# Recognition of a DUF3368 domain-containing protein by a three-stranded, two-helix minibinder

## The target surface and the starting design

The target was a DUF3368 domain-containing protein from *Nostoc*. The surface covered by the binder has an oily centre, formed by I11, F12 and L16 on one helix and by L118, A119, V120 and I121 near the end of the chain. Around it lies a largely basic rim: K15, R104, R105, K108, K115, K122 and K123. Two acids, D99 and D100, sit in a loop at one edge, and several backbone groups near the chain's end are open to hydrogen bonding.

Target sequence: MQIVLNSSPLIFLAKLSYLNQFIEYPDDFYIPQSVAEEISAKSDPASQTIQTLINTGKLQVRTSSLKTLLNSLNQRLGKGESEAIALGIELNADYILLDDSTARREAKRLGLSIKGTLAVIKKL

The starting binder was a 63-residue minibinder. Its two helices and its strands laid leucine, isoleucine, valine and phenylalanine over the oily centre, while lysines and acids worked at the edges.

Starting binder sequence: MTEEEIEERIFEILYKIIGLSEEKPKKILNVAEESIELEESKDGGYIITLGEFKLFLDEDDEF

Co-folded model of the target and the binder:
């Protein structure tokens, strides 16, 4: 499957030490460029784990070209959430990992499949 | 409610309603080094705040 992750689920899974287990699934995992930049600004152990997964190619960094959609979403959502939704559309993602209630509603309105962090934790 | 009472309520939700294995609710709660909060969402679900993280719980969410 193709899966897009926003920063909050990514960081939370890393803090729980579940992120490595999750990315061992035979799926393709993507994060927005803005999420990667957010992670690079931090130095805690969770951020270091995520950076290692980026550097080894297990987390694939992507930038969305859907500028009009991004501008519209950024009026109500954080930059990482907007880019995750836009990437979900561009990549035909099987689902987007989102925890913010507003971001989840917007993604559903756009016909996207979403899952929360607790759903991932339950499957692991 | 006291912080301990809130924590036990969240554990109950994660364990009984969400159905996480026993160790997983404890690990989730241990991430909350700061404040914890529990709110009922406008749609009848739960919003769990664990420091800087907010988790949205809606029993209609599929997995």
């Amino acid at each position: 499957m193709q899966i897009v992750l926003n920063s909050s689920p990514l960081i939370f899974l890393a803090k729980l030490s579940y992120l490595n287990q999750f990315i061992e699934y035979p799926d393709d995992f993507y994060i927005p460029q803005s999420v990667a930049e957010e992670i690079s600004a931090k130095s805690d152990p969770a951020s270091q784990t995520i950076q290692t997964l980026i550097n080894t190619g297990k987390l694939q960094v992507r930038t969305s070209s859907l500028k009009t959609l991004l501008n519209s979403l950024n009026q109500r959502l954080g930059k990482g959430e907007s880019e995750a939704i836009a990437l979900g559309i561009e990549l035909n993602a099987d689902y987007i990992l989102l925890d913010d209630s507003t971001a989840r509603r917007e993604a559903k309105r756009l016909g996207l499949s979403i899952k929360g962090t607790l759903a991932v934790i339950k499957k692991l | 409610m006291t912080e301990e009472e809130i924590e036990e309520r969240i554990f109950e939700i994660l364990y009984k309603i969400i159905g996480l294995s026993e160790e997983k609710p404890k690990k989730i709660l241990n991430v909350a080094e700061e404040s914890i909060e529990l709110e009922e969402s406008k749609d009848g679900g739960y919003i769990i705040t664990l420091g800087e993280f907010k988790l949205f719980l809606d029993e209609d969410d599929e997995f």

Structures and outcomes alike were computed from predicted complexes, not measured. Each trial below was built on the running best, meaning the best design up to that point.

## F53->R + E62->H

Binder F53, on strand 3, packed against target I11, F12 and K15. Binder E62, in the closing loop, only grazed target K115. The two changes together were predicted to weaken binding greatly, so the starting design remained the running best. The variant gave no dependable placement on the target, and its new contacts could not be read. A likely reason is that R53 put a positive charge among oily residues and close to the target's own K15.

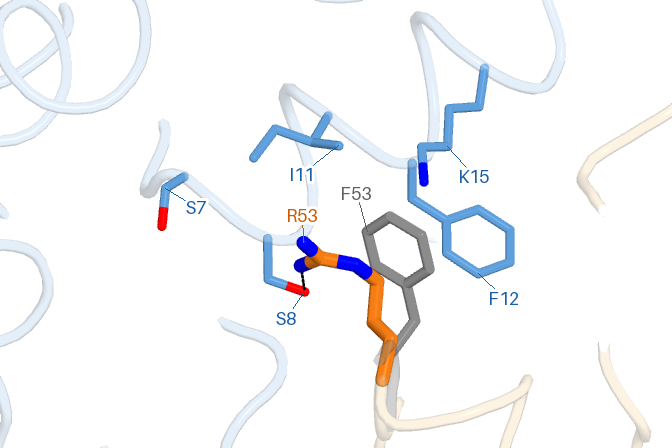
Close-up of F53->R, with the old side chain in gray, the new one in orange and target residues S7, S8, I11, F12 and K15 in blue. These views use one predicted model apiece and draw its polar contacts as dashes; the text counts only contacts that most of the models share.

## I18->Y + F56->Y

Binder I18, on helix 1, made a hydrogen bond through its backbone to target K122. Binder F56, on strand 3, lay against target S101 and R104. This pair was expected to enhance affinity, and it became the running best. Y18 kept the backbone bond, packed on target L118 and K122, and added a side-chain hydrogen bond to the backbone of A119. Y56 held the same neighbours as before. The new bond at position 18 probably helped, since tyrosine has a hydroxyl that isoleucine lacks, but the two changes were not separated.

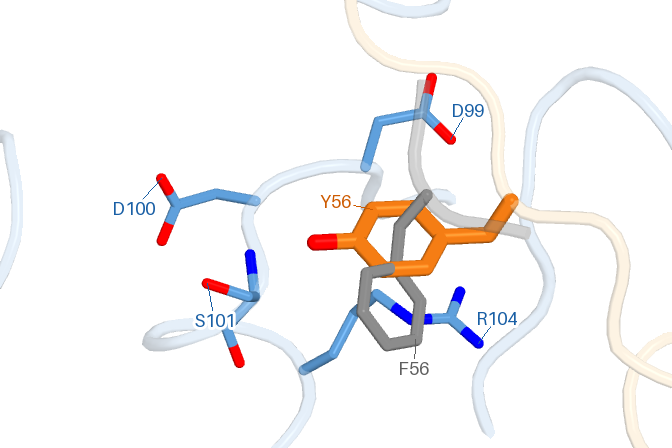
Close-up of F56->Y beside target residues D99, D100, S101 and R104.

## K24->Y + K27->V

Both lysines sat on binder helix 2. The side chain of K24 hydrogen-bonded to the backbone of target I121 and packed on that residue; that of K27 bonded to the backbone of target L16 and rested on Y18. Replacing both was predicted to weaken binding severely, and the running best stood. The modelled complex did not settle into a trustworthy arrangement. Valine cannot make a side-chain hydrogen bond, so the loss of K27's bond is one plausible cause.

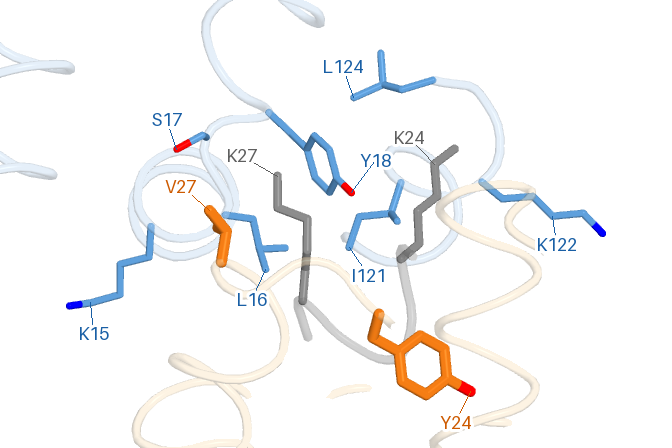
Close-up of K24->Y and K27->V, the variant laid onto the earlier design's pose, with target residues K15, L16, S17, Y18, I121, K122 and L124.

## K24->Y + I28->Y

The same change at binder K24 was next paired with one at I28, a turn further along helix 2, where isoleucine packed on target L16 and I121. Affinity was again expected to fall by a large margin, leaving the running best in place. No reliable pose emerged for this variant either. Tyrosine is bulkier than isoleucine and may not have fitted at position 28, though the change at K24 could equally be to blame.

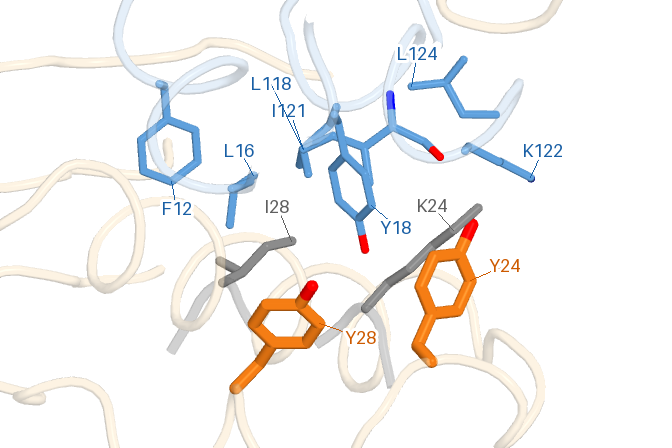
Close-up of K24->Y and I28->Y, the variant laid onto the earlier design's pose, with target residues F12, L16, Y18, L118, I121, K122 and L124.

## Y18->M + D58->W

Binder Y18 now packed on target L118 and K122 and bonded to the backbone of A119. Binder D58, in a loop, formed a salt bridge with target R104. The combination was predicted to weaken binding, plainly but not drastically, and was not carried forward. M18 kept the packing and the backbone bond to K122 but lost the side-chain bond to A119. W58 lay against target S101 and R104, while binder D60 took over the salt bridge to R104. Methionine's lack of a hydroxyl probably contributed to the decline.

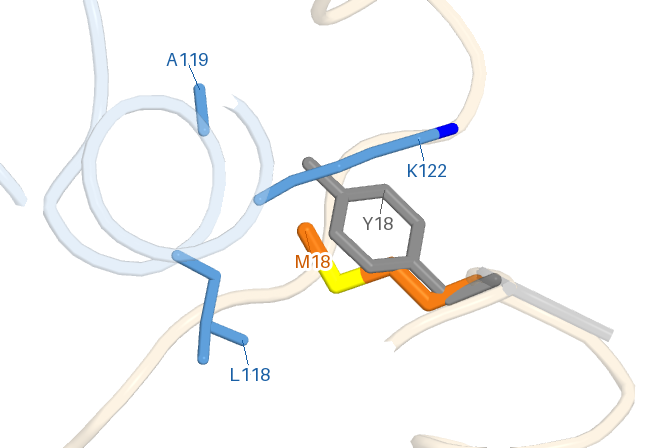
Close-up of Y18->M beside target residues L118, A119 and K122.

## L14->Y + K24->V

Binder L14, on helix 1, packed on target L118; binder K24 still held the backbone of target I121. With both replaced, binding was predicted to be much weaker, and the running best did not change. The prediction offered no firm position for the altered binder. V24 could not have supplied the side-chain hydrogen bond that lysine made, which may explain part of the loss; the share due to Y14 is unknown.

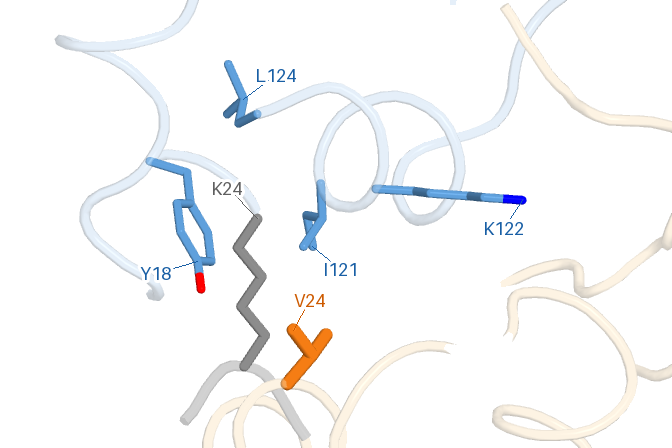
Close-up of K24->V beside target residues Y18, I121, K122 and L124.

## L14->V + L20->F

This trial shortened binder L14, the neighbour of target L118, and enlarged binder L20, a loop residue packed on target I121 and K122. A large reduction in affinity was expected, and the running best was retained. Once more the docked position was too uncertain to interpret. Both changes altered the size of an oily side chain at the interface, so poorer packing is a reasonable guess, without showing which position mattered more.

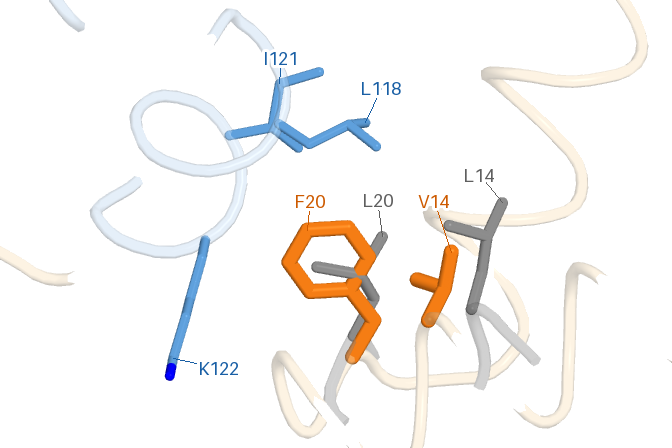
Close-up of L20->F and L14->V beside target residues L118, I121 and K122.

## P25->V + E62->T

Binder P25, on helix 2, had no lasting contact with the target. Binder E62 packed on target K122, formed a salt bridge with it, and bonded through its backbone to K115. The pair was predicted to strengthen binding greatly and became the new running best. T62 kept the backbone bond but gave up the salt bridge. Elsewhere, binder K24 gained a bond to the backbone of K122, and I28 shifted from target L16 to F12. These contacts do not clearly explain so large a gain.

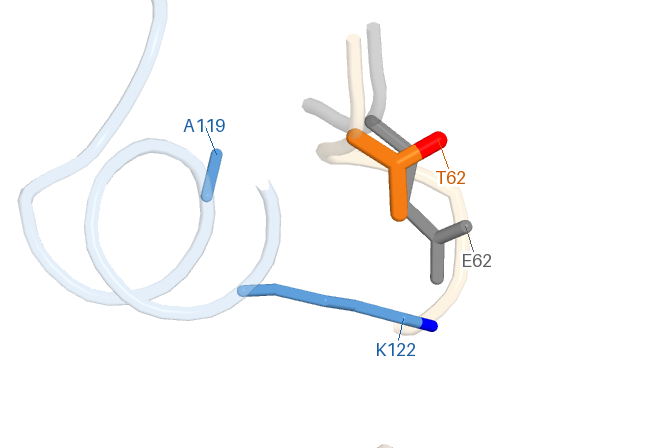
Close-up of E62->T beside target residues A119 and K122.

## V31->D + Y56->M

Binder V31, on helix 2, packed on target F12 and L16. Binder Y56 touched target D99, S101 and R104. Changing both was expected to reduce affinity substantially, so neither was kept. D31 touched only L16, and M56 lost D99. Binder D58 gained salt bridges with target R104 and K108, yet the prediction still fell. The likeliest cause is the charge of D31, poorly suited to an oily patch, although M56 may have added to the harm.

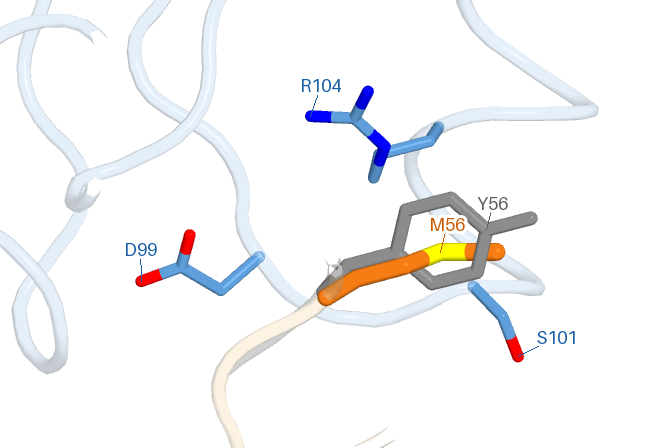
Close-up of Y56->M beside target residues D99, S101 and R104.

## K24->A + L50->K

In the running best, binder K24 hydrogen-bonded to the backbone of target I121, K122 and L124. Binder L50, on strand 2, packed on target F12. The two changes were predicted to weaken binding by a wide margin, and the running best held. A24 made only faint contact with target Y18 and I121, K50 had no stable partner, and binder K27 lost its hold on L16. Alanine is too short and nonpolar to replace lysine's bonds, and a charged K50 was probably a poor match for F12.

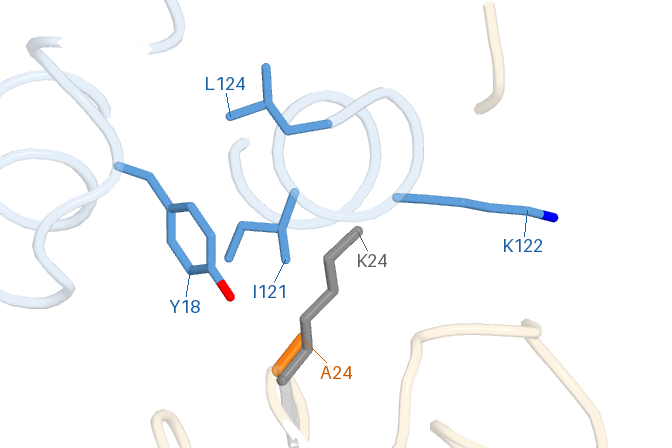
Close-up of K24->A beside target residues Y18, I121, K122 and L124.

## K24->F + E52->R

Here binder K24 was changed again, together with E52, a loop residue that brushed target K15. The outcome was a large predicted loss of binding, and the earlier design stayed on as the running best. F24 packed on target Y18 and I121 but made none of lysine's hydrogen bonds. R52 bonded to target S7 and paired with E38, though it also came near the like-charged K42. Binder Y18 lost both its bonds. An aromatic ring at position 24 apparently could not make up for the missing polar contacts.

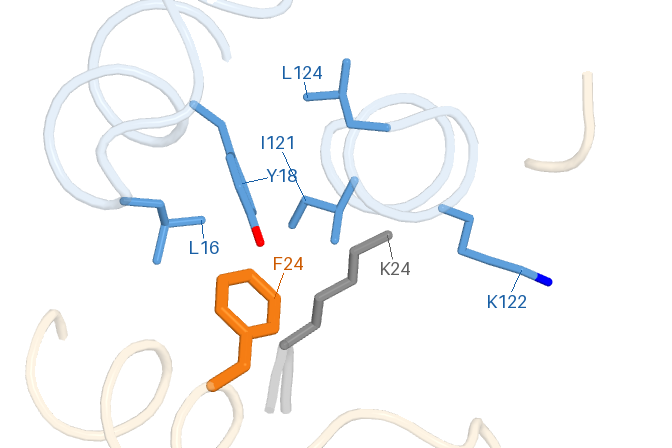
Close-up of K24->F beside target residues L16, Y18, I121, K122 and L124.

## Y18->F + K54->R

The first change removed only the hydroxyl of binder Y18, which bonded to the backbone of target A119. The second altered K54, a strand 3 residue lightly touching target S8 and D99. Affinity was expected to drop sharply, and the running best went forward unaltered. F18 kept its packing on target L118 and K122 and its backbone bond to K122, but not the bond to A119. That lost bond is a probable contributor, with the effect of R54 unresolved.

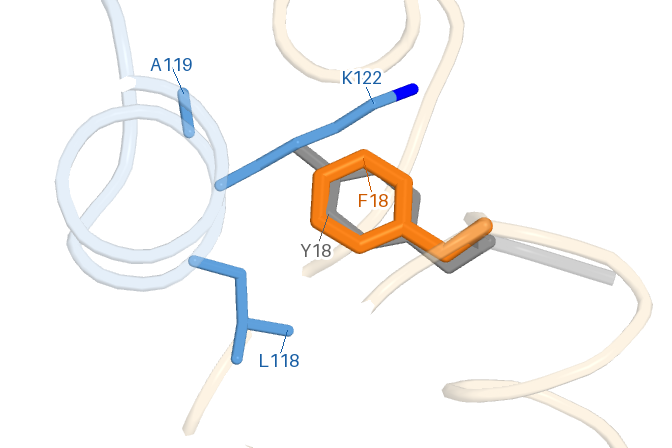
Close-up of Y18->F beside target residues L118, A119 and K122.

## L57->W + D61->I

Binder L57, on strand 3, packed on target L118. Binder D61, in the closing loop, formed a salt bridge with target R104, packed on K115 and bonded to the backbone of G116. Both changes together were predicted to weaken binding heavily, and they were set aside. W57 hardly met L118, and I61 moved onto target K122. Binder D58 did pick up a salt bridge with R104. The loss of D61's negative charge beside a basic rim is a likely factor.

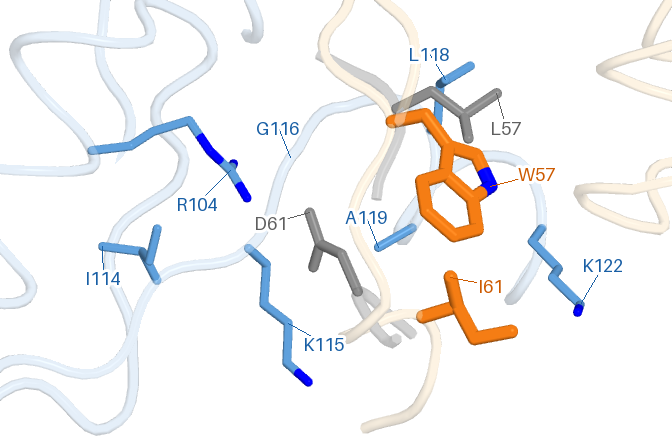
Close-up of D61->I and L57->W beside target residues R104, I114, K115, G116, L118, A119 and K122.

## K24->R + L57->V

This time binder K24 was exchanged for another basic residue, while L57, still on target L118, was trimmed to valine. Predicted binding was essentially unchanged, and the running best was kept. R24 retained its packing on target I121 and its bonds to the backbone of I121 and L124, losing only the one to K122. V57 stayed on L118. Arginine, also long and positively charged, seems able to do most of lysine's work here.

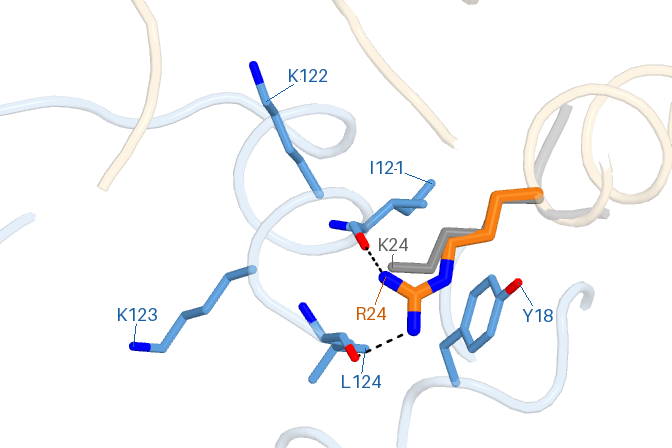
Close-up of K24->R beside target residues Y18, I121, K122, K123 and L124.

## F53->W + D61->Y

Binder F53 still packed on target I11, F12 and K15, and D61 still held R104, K115 and the backbone of G116. The prediction for this pair was a large loss of affinity, so the running best remained. W53 reached the same three target residues as phenylalanine had. Y61, however, lost all of D61's contacts and packed on target A119 and K122 instead. The missing acid is therefore the more visible cause, although strain from the larger W53 cannot be excluded.

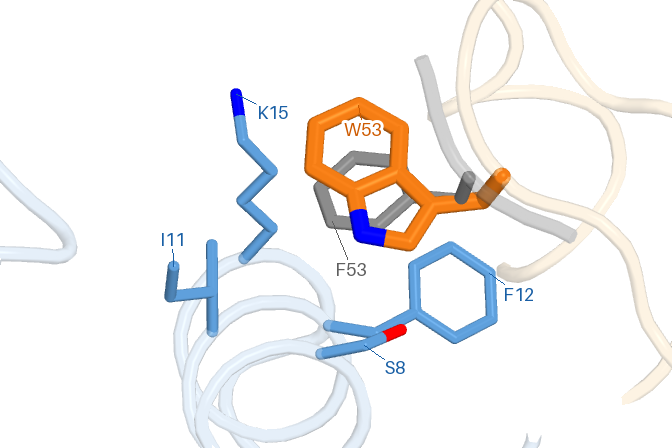
Close-up of F53->W beside target residues S8, I11, F12 and K15.

## K54->Q + L57->Y

Binder K54 grazed target S8 and D99, and binder L57 packed on target L118. Changing both was predicted to strengthen binding, and the result became the running best. Q54 remained a light neighbour of S8 and D99 and also approached D100. Y57 stayed on L118. Binder K24 lost its bond to the backbone of K122. So little changed at the interface that the contacts do not account for the improvement.

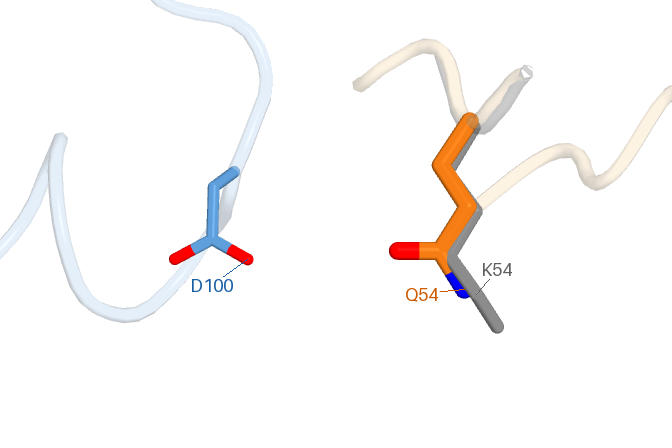
Close-up of K54->Q beside target residue D100.

## E34->N + F63->L

Binder E34, in a loop, had no settled target contact. F63, the binder's last residue, packed on target Y95, K115, A119, V120 and K123. The two changes were expected to reduce affinity greatly and were not adopted. L63 touched the same five target residues, and N34 touched none. A salt bridge between binder D43 and target R105 disappeared. Leucine is smaller than phenylalanine and not aromatic, so it may have filled the site less well, but the contact pattern alone does not settle the matter.

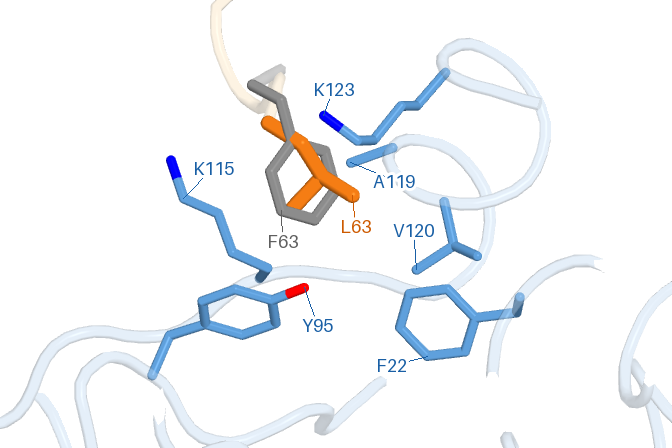
Close-up of F63->L beside target residues F22, Y95, K115, A119, V120 and K123.

## The overall best design

The best design overall was the one reached with K54->Q + L57->Y. It also carried I18->Y, F56->Y, P25->V and E62->T, and was predicted to bind far more strongly than the starting binder.

Final binder sequence: MTEEEIEERIFEILYKIYGLSEEKVKKILNVAEESIELEESKDGGYIITLGEFQLYYDEDDTF

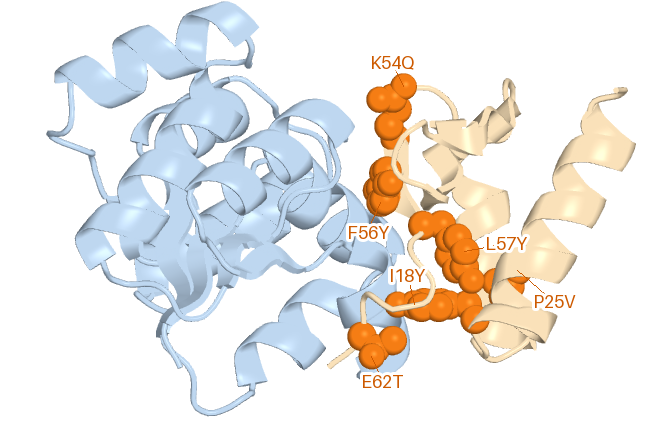
The whole final complex, with the target in pale blue, the binder in pale orange and the side chains that differ from the start shown as orange spheres.

## What this target wants from a binder

The predictions favor a binder that covers the oily centre and also satisfies the polar groups around it. Over target F12, L16, L118 and I121, binder positions 14, 20, 28, 31, 50 and 53 carried oily side chains in the best design. Charge introduced at 31, 50 or 53 accompanied large predicted losses, as did resizing at 14, 20 or 28, but always alongside a second change. Position 57, over L118, accepted leucine, valine or tyrosine in the company tested; tryptophan appeared only in a failed pair.

Position 24 favors a long, basic side chain that can bond to the backbone near the target's chain end. Tyrosine, valine, alanine and phenylalanine all came with large predicted losses across several different partners, whereas arginine was tolerated. Lysine at 27 probably plays a similar part at the backbone of L16, though it was changed only once, alongside K24.

Position 18 favors tyrosine, whose side chain reaches the backbone of A119; methionine and phenylalanine both lost that bond in weaker pairs. Position 61 favors aspartate, facing R104 and the backbone of G116, since isoleucine and tyrosine each accompanied a large loss. An acid is not needed everywhere on the basic rim, however: threonine at 62 was part of a strongly favored pair. Aromatic residues at 56 and 63 also look worth keeping, with tyrosine at 56 and phenylalanine at 63, though their replacements were never tested alone.

The changes to avoid, then, are charge over the oily centre, loss of the polar reach at 18 and 24, and loss of the acid at 61. Because every trial joined two changes, single substitutions at these positions would be the most informative next comparison.